The target was the Cdc37 Hsp90 binding domain-containing protein of Rotaria socialis.

Target sequence: MVGMIVLRVVQQNQLNLEKYGKCLDFDKSQQILEENIVLVCQEAYDYLVRWSINIAMDDDFVGMARVSNQALVIEFILKLIKNKKDGTIECTKAFFRRILTDGRYREDFRSEHHMLEQHINKRAQQQNGTVEAEDEKD

Starting nanobody, numbered sequentially along the chain: QVQLVESGGGLVQPGGRLRLSCAASGFDFDFYSMQWYRQSPGTERELVAAIRPISGRTDYGDSVKGRFTISRDNAKTTVYLEMNSLKPEDTATYYCSASDDSGEYWGRGTQVTVSS

This is the structural model for those sequences.
Amino acid sequence: MVGMIVLRVVQQNQLNLEKYGKCLDFDKSQQILEENIVLVCQEAYDYLVRWSINIAMDDDFVGMARVSNQALVIEFILKLIKNKKDGTIECTKAFFRRILTDGRYREDFRSEHHMLEQHINKRAQQQNGTVEAEDEKD
Amino acid sequence: QVQLVESGGGLVQPGGRLRLSCAASGFDFDFYSMQWYRQSPGTERELVAAIRPISGRTDYGDSVKGRFTISRDNAKTTVYLEMNSLKPEDTATYYCSASDDSGEYWGRGTQVTVSS
């Protein structure tokens, strides 16, 4: 089953994915992804976004910002892979080289991250509204 | 090695429309802001439109706001300029540009002439 195969990447690598998700430093983030290149995938992105939503539901917006930043990094490396003929490791290196050395690119990445944070906060509020409605019916 | 090739220019009547394209190669297009500039003889180049590489946020020169639209397709490494409600004042050579913190690349330009 395709869904079972996709979930196996997270199940088999969950400790490293969560270590990556909590990372504050682009240099360390690069090291973790290069040592665990299987994490550069859609399943890892989806896991980190869901985790960010759960963090935001608990009003931990600093933690949500941290984990959602790491999700966006994976998404953008995946976009580079789609657009280029280079492999995953080469696109990972290219992304980190650019984000570490180019202030305009970093500022634009931050702008996109802000939009993702707004989206995550909206989804967290919808989830909290659903939980409140269920409690009221009881 | 780096190439920015503009196309789609031409002669058009006032009120008309054109679509410019700029095909890019030889650099990592996904990492660059893309711009259209224009220049008439005896003047300095002026910014027409810009589009950011990640967010896709756009900026426009005051004289073209509401009439021109910049867009990009990163998979095709191409940037576009849709030009509507063209005026004689829009007559210029239009240049495609790619920029980052280190500098910029330029195309050779395509001529747009708006005349009766």
């Amino acid at each position: 089953m395709v869904g079972m195969i996709v979930l196996r990447v997270v199940q088999q690598n969950q400790l490293n994915l969560e270590k990556y998700g909590k990372c504050l430093d682009f240099d360390k983030s690069q090291q973790i992804l290069e040592e665990n290149i299987v994490l550069v995938c859609q399943e890892a992105y989806d896991y980190l976004v869901r985790w960010s939503i759960n963090i935001a539901m608990d009003d931990d917006f600093v933690g949500m910002a941290r984990v959602s930043n790491q999700a966006l990094v994976i998404e953008f490396i995946l976009k580079l892979i789609k657009n280029k003929k280079d492999g995953t490791i080469e696109c990972t290196k290219a992304f980190f080289r650019r984000i570490l050395t180019d202030g305009r690119y970093r500022e634009d990445f931050r702008s996109e991250h802000h939009m993702l944070e707004q989206h995550i906060n909206k989804r967290a509020q919808q989830q909290n509204g659903t939980v409140e409605a269920e409690d009221e019916k009881d | 090695q780096v190439q920015l090739v503009e196309s789609g220019g031409g002669l058009v009547q006032p009120g008309g429309r054109l679509r410019l394209s700029c095909a890019a190669s030889g650099f990592d297009f996904d990492f660059y802001s893309m711009q259209w500039y224009r220049q008439s003889p005896g003047t300095e180049r002026e910014l027409v439109a810009a589009i950011r590489p990640i967010s896709g946020r756009t900026d426009y020169g005051d004289s073209v706001k509401g009439r021109f639209t910049i867009s990009r397709d990163n998979a095709k490494t191409t940037v576009y300029l849709e030009m509507n409600s063209l005026k004689p004042e829009d007559t210029a050579t239009y240049y495609c540009s790619a920029s980052d913190d280190s500098g910029e690349y330029w195309g050779r330009g395509t001529q747009v002439t708006v005349s009766s």

Nothing was measured at the bench; all structures and effects on binding were computed.

The first variant combined R57→H in CDR2 with S99→L in CDR3, and was predicted to be a far inferior binder to the starting design, which remained the template. Binder R57 had hydrogen-bonded to target S111, and binder S99 to target R104. Leucine has no hydroxyl to offer and histidine has less reach than arginine, so either could have cost a bond, but the variant could not be placed reliably on the target.

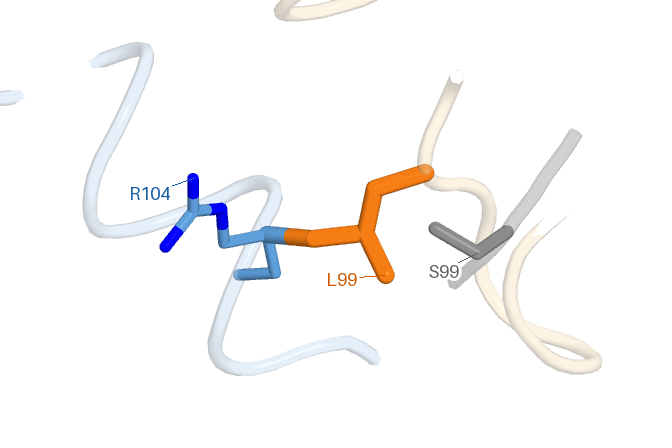
Binder S99→L beside target R104, with the old side chain in gray, the new one in orange and the target in blue. Dashes in these pictures mark polar contacts in a single prediction; only those that persist from model to model count as bonds in the text.

Y32→V with D101→I, compared with the template, produced much looser predicted binding. Binder Y32 in CDR1 had rested against target R98, while binder D101 had formed a salt bridge with target R104 and hydrogen bonds along target D102, G103 and R104. No dependable complex emerged. Valine probably covers less of the arginine, and isoleucine cannot reproduce a carboxylate's polar contacts.

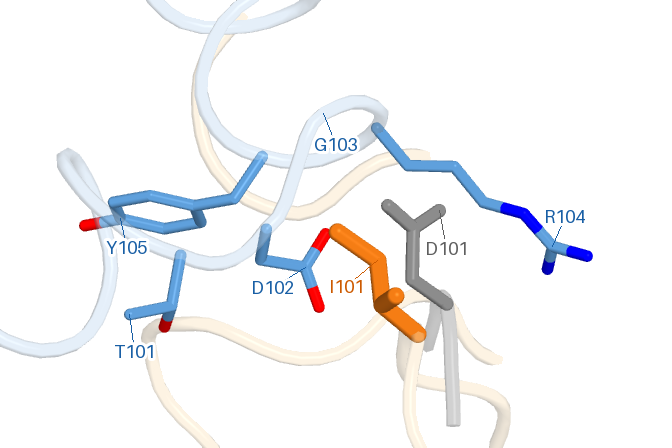
Binder D101→I, overlaid on the template's pose, with target residues T101 to Y105.

With R52→D alone, the nanobody was expected to bind far less avidly. Binder R52 had lain against target D108, a comfortable neighbor for a positive side chain. The variant's position was uncertain, but an aspartate here would plausibly give up that packing and repel the target's carboxylate.

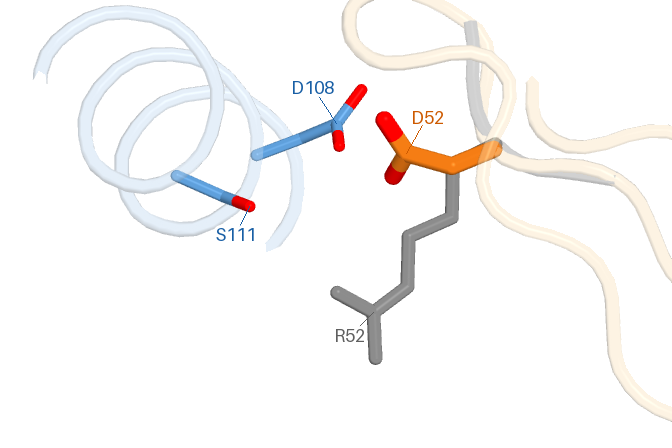
Binder R52→D, overlaid on the template's pose, near target D108 and S111.

D100→T made the binder markedly inferior to the template in the prediction. Binder D100 had formed a salt bridge with target R98 and a backbone hydrogen bond to target R104, while sitting close to the acidic target D102. Threonine gave no trustworthy arrangement to inspect, but the result suggests that the attraction to R98 was worth more than any relief from the nearby like charge.

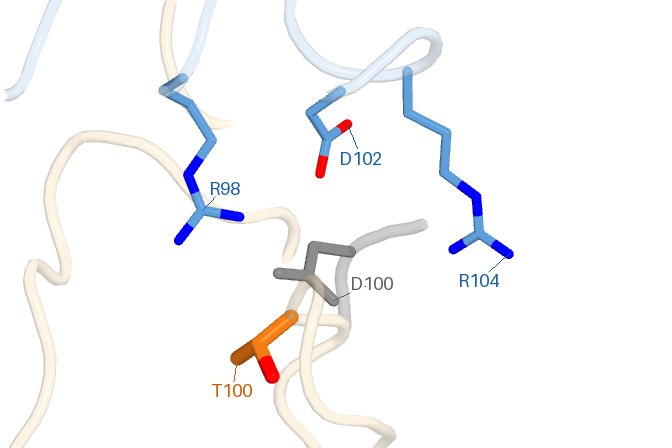
Binder D100→T, overlaid on the template's pose, among target R98, D102 and R104.

Pairing R52→D with P53→R gave much weaker computed binding than the template. Binder P53 had nestled against target Y105 and D108, the latter shared with binder R52, and the variant found no convincing fit. Since R52→D had been damaging alone, little can be said about the new arginine except that moving the positive charge one residue along brought no rescue.

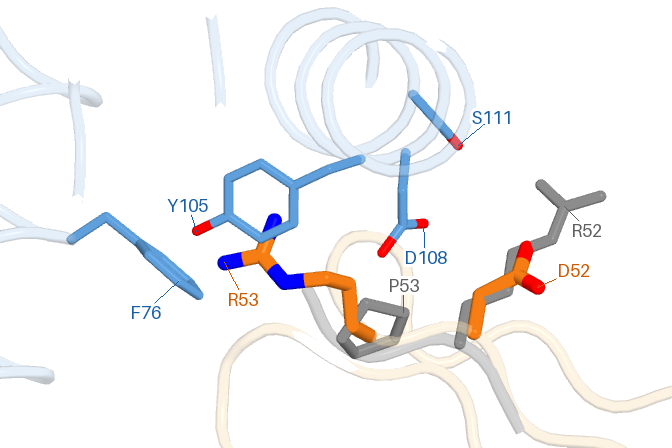
Binder P53→R and R52→D, overlaid on the template's pose, with target F76, Y105, D108 and S111.

With D28→E in CDR1, the nanobody was predicted to bind more avidly, and this variant became the template. Binder D28 had formed a salt bridge with target K84; glutamate kept it and also reached target R97. The extra methylene apparently let the same charge serve both basic residues. Binder D30 stopped packing against target N83, though their hydrogen bond survived.

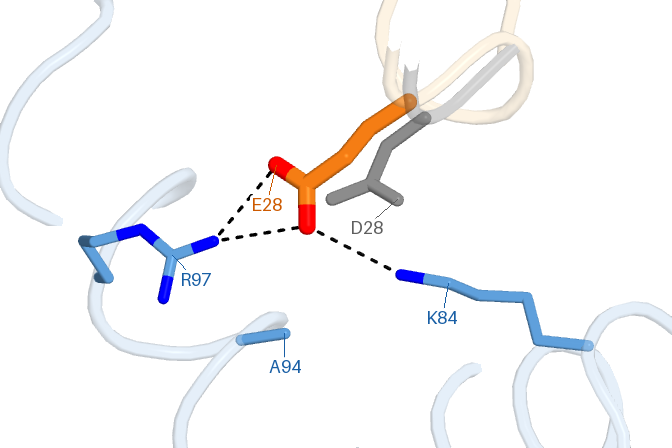
Binder D28→E with target K84, A94 and R97.

S55→H together with D101→Y yielded a binder modelled as greatly inferior to the new template. Binder S55 had held target D108 through both side-chain and backbone hydrogen bonds, and binder D101 had engaged the target from D102 to R104. Aromatic rings may be too bulky for such close polar contacts, although without a credible complex the blame could not be divided.

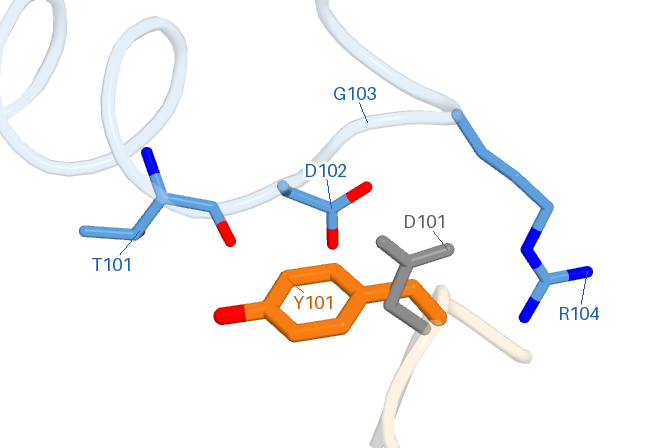
Binder D101→Y, overlaid on the template's pose, beside target T101, D102, G103 and R104.

Relative to the template, F31→S with S99→G produced far looser predicted binding. Binder F31 had sat among target L80, A94, F95, R98 and Y105, a largely hydrophobic patch that serine could hardly fill. Binder S99 only grazed target R104 in this template, so losing the ring seems the likelier cause, though it was not tested alone and the variant had no well-defined placement.

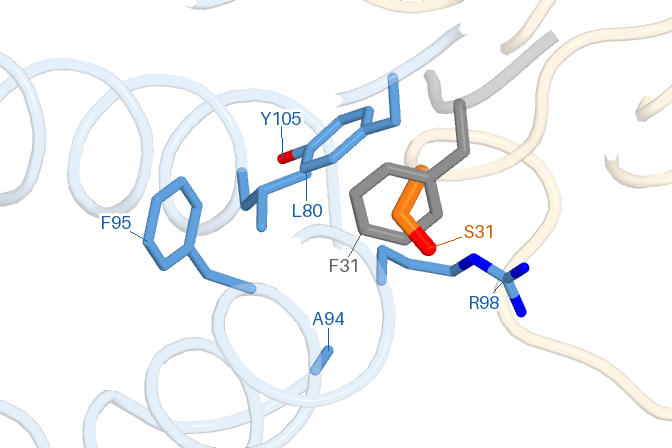
Binder F31→S among target L80, A94, F95, R98 and Y105.

Carrying R52→Y and D100→L, the nanobody was expected to hold the target much less avidly. These substitutions removed the positive charge next to target D108 and the negative charge paired with target R98. No reliable binding mode was found. As with threonine, a neutral residue at binder position 100 could not keep the salt bridge, which may have been damage enough.

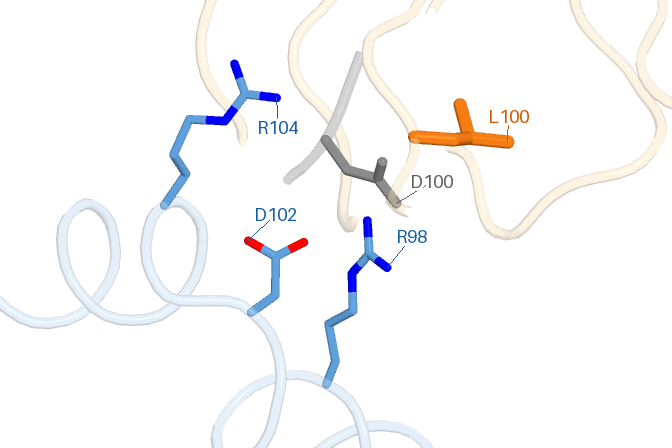
Binder D100→L, overlaid on the template's pose, near target R98, D102 and R104.

D30→G with D101→G left the binder far inferior to the template in computed binding. Binder D30 had touched target L80 and hydrogen-bonded to target N83, while binder D101 had gripped the stretch around target R104. The nanobody now sat differently, with G30 just brushing target N54 and G101 skimming target Q126, Q127 and T130. Stripping side chains from both CDR1 and CDR3 presumably left too little to hold the original site.

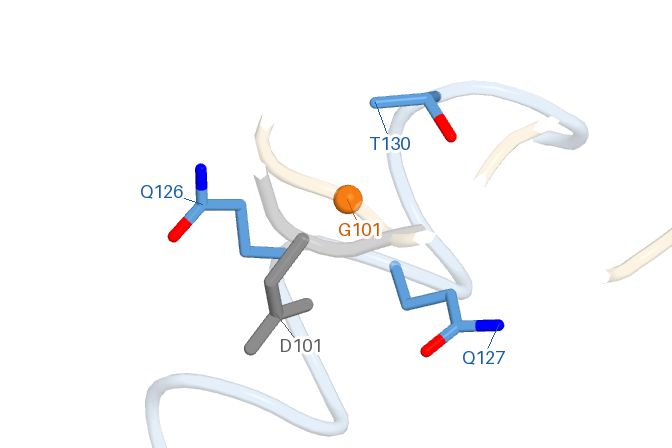
Binder D101→G, with the template overlaid on the variant's pose, near target Q126, Q127 and T130.

D30→E with D101→G gave much looser modelled binding than the template. The nanobody again shifted, making only glancing contacts from E30 to target Y47 and N54, and from G101 to target Q126, Q127 and T130. Keeping an acid at binder position 30 thus did not preserve the pose. Suspicion falls on the shared D101→G, although position 30 might also tolerate neither replacement.

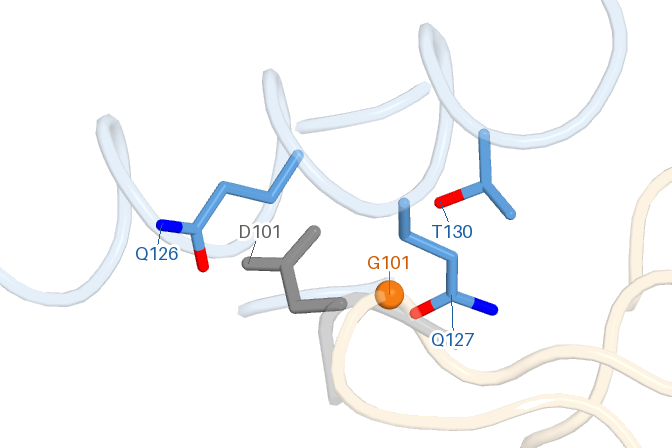
Target Q126, Q127 and T130 beside binder D101→G, with the template overlaid on the variant's pose.

With S33→D and G56→D, the nanobody was predicted to bind more avidly, and both substitutions passed into the template. Neither original residue had made a steady contact. Binder D33 now formed a salt bridge with target R104, while binder D56 had no lasting partner, making D33 the more likely contributor without proving it. The neighbors adjusted too: binder D101 lost its salt bridge to R104, binder S99 regained a hydrogen bond to it, and binder R52 bonded to its backbone despite bringing like charges close.

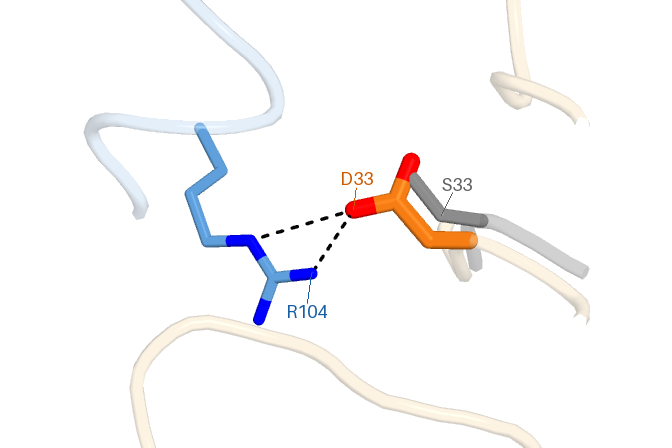
Binder S33→D beside target R104.

I54→L combined with D100→T made a binder predicted to be far inferior to this template. Binder I54 had been lodged among target F76, Y105, D108, F109 and E112, and binder D100 had still paired with target R98. The new complex was too uncertain to read. D100→T had already been costly alone and could account for the result, leaving the leucine's effect unknown.

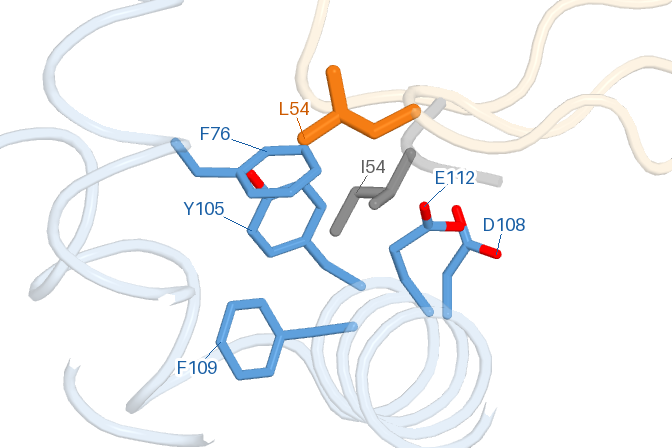
Binder I54→L, overlaid on the template's pose, among target F76, Y105, D108, F109 and E112.

The reversion D33→S, made alongside I54→F, produced much weaker computed binding than the template. Serine gave up the salt bridge to target R104, and binder R52 lost its bond to that residue's backbone. Binder F54 lay against target E75, F76, K79 and E112, no longer touching target Y105 or F109, as though the ring were too large for the isoleucine's niche. Binder S55 gained contact with target E112, but binder D30 lost its hydrogen bond to target N83. Either substitution could have done the harm.

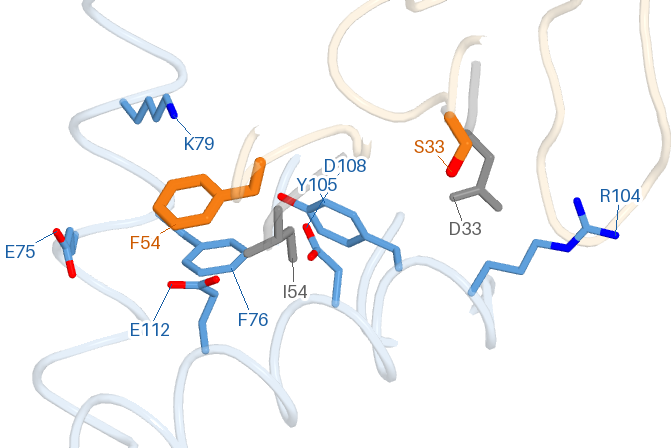
Binder I54→F and D33→S with target E75, F76, K79, R104, Y105, D108 and E112.

With P53→A and I54→L, the nanobody was expected to bind more avidly, and the variant became the template. Binder A53 kept the proline's contact with target Y105 but not with D108. Binder L54 retained target F76, Y105, D108 and F109, released E112, and added a backbone hydrogen bond to target K79. Nearby, binder S55 settled against target E112, and salt bridges formed from binder D56 to target K79 and from binder R57 to target E112, although binder D30 lost its bond to target N83. Removing the proline may have let CDR2 seat itself better, but neither substitution was tested alone.

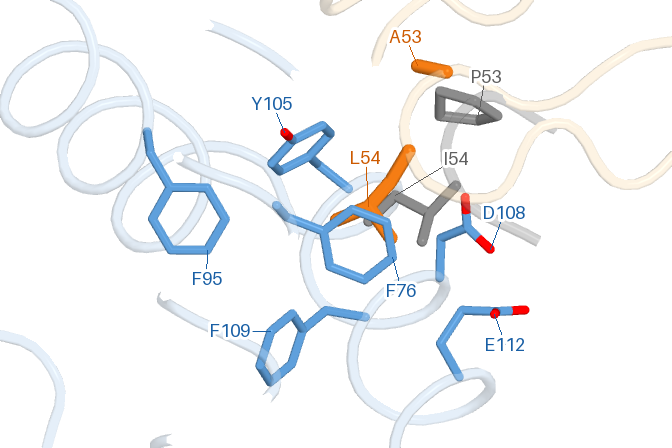
Binder I54→L and P53→A with target F76, F95, Y105, D108, F109 and E112.

L54→N with R57→D made the binder greatly inferior in the prediction, and the template stood. Binder R57 had by now formed salt bridges with target D108 and E112, hydrogen-bonded to target S111 and leaned on target M115. No secure placement emerged, but aspartate would probably be repelled by those acids, and asparagine is a poor match for the aromatic rings that had surrounded binder L54.

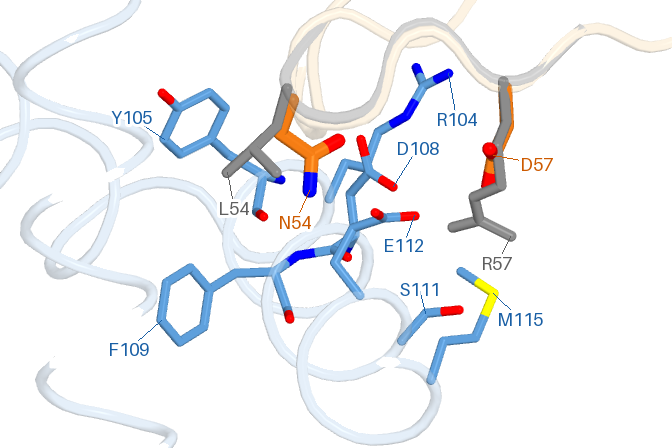
Binder L54→N and R57→D, overlaid on the template's pose, with target Y105, D108, F109, S111, E112 and M115.

The best design carried D28→E, S33→D, P53→A, I54→L and G56→D, and was predicted to bind far better than the starting nanobody. In its confidently modelled interface, binder E28 paired with target R97, binder D30 had taken over the salt bridge to target K84, and binder framework residue N74 touched target N83.

Final sequence: QVQLVESGGGLVQPGGRLRLSCAASGFEFDFYDMQWYRQSPGTERELVAAIRALSDRTDYGDSVKGRFTISRDNAKTTVYLEMNSLKPEDTATYYCSASDDSGEYWGRGTQVTVSS

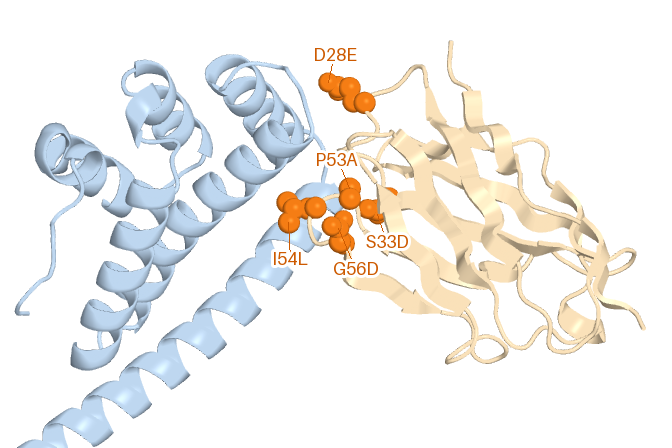
The whole final complex, with the target in pale blue, the binder in pale orange and the side chains that differ from the start as orange spheres.

The predictions favored a binder that matched the target's charges on either side of a hydrophobic center. The target's basic residues called for acids: binder E28 for R97, D30 for K84, D33 for R104, D56 for K79 and D100 for R98, with binder D101 hydrogen-bonding at target D102 and G103. The acidic helix face bearing target D108 and E112 suited arginines at binder positions 52 and 57 and a small hydrogen-bonding serine at 55. In the center, the favored binder residues were an aromatic F31 against target L80 and Y105, and an aliphatic side chain at 54 against target F76, Y105 and F109, best as leucine next to A53.

The clearest things to avoid, each predicted to be harmful alone, were an aspartate at binder position 52 and the loss of the acid at 100. Paired substitutions also argued, less directly, against replacing binder D101, shrinking F31, making position 54 polar or aromatic, and reversing the charge at 57.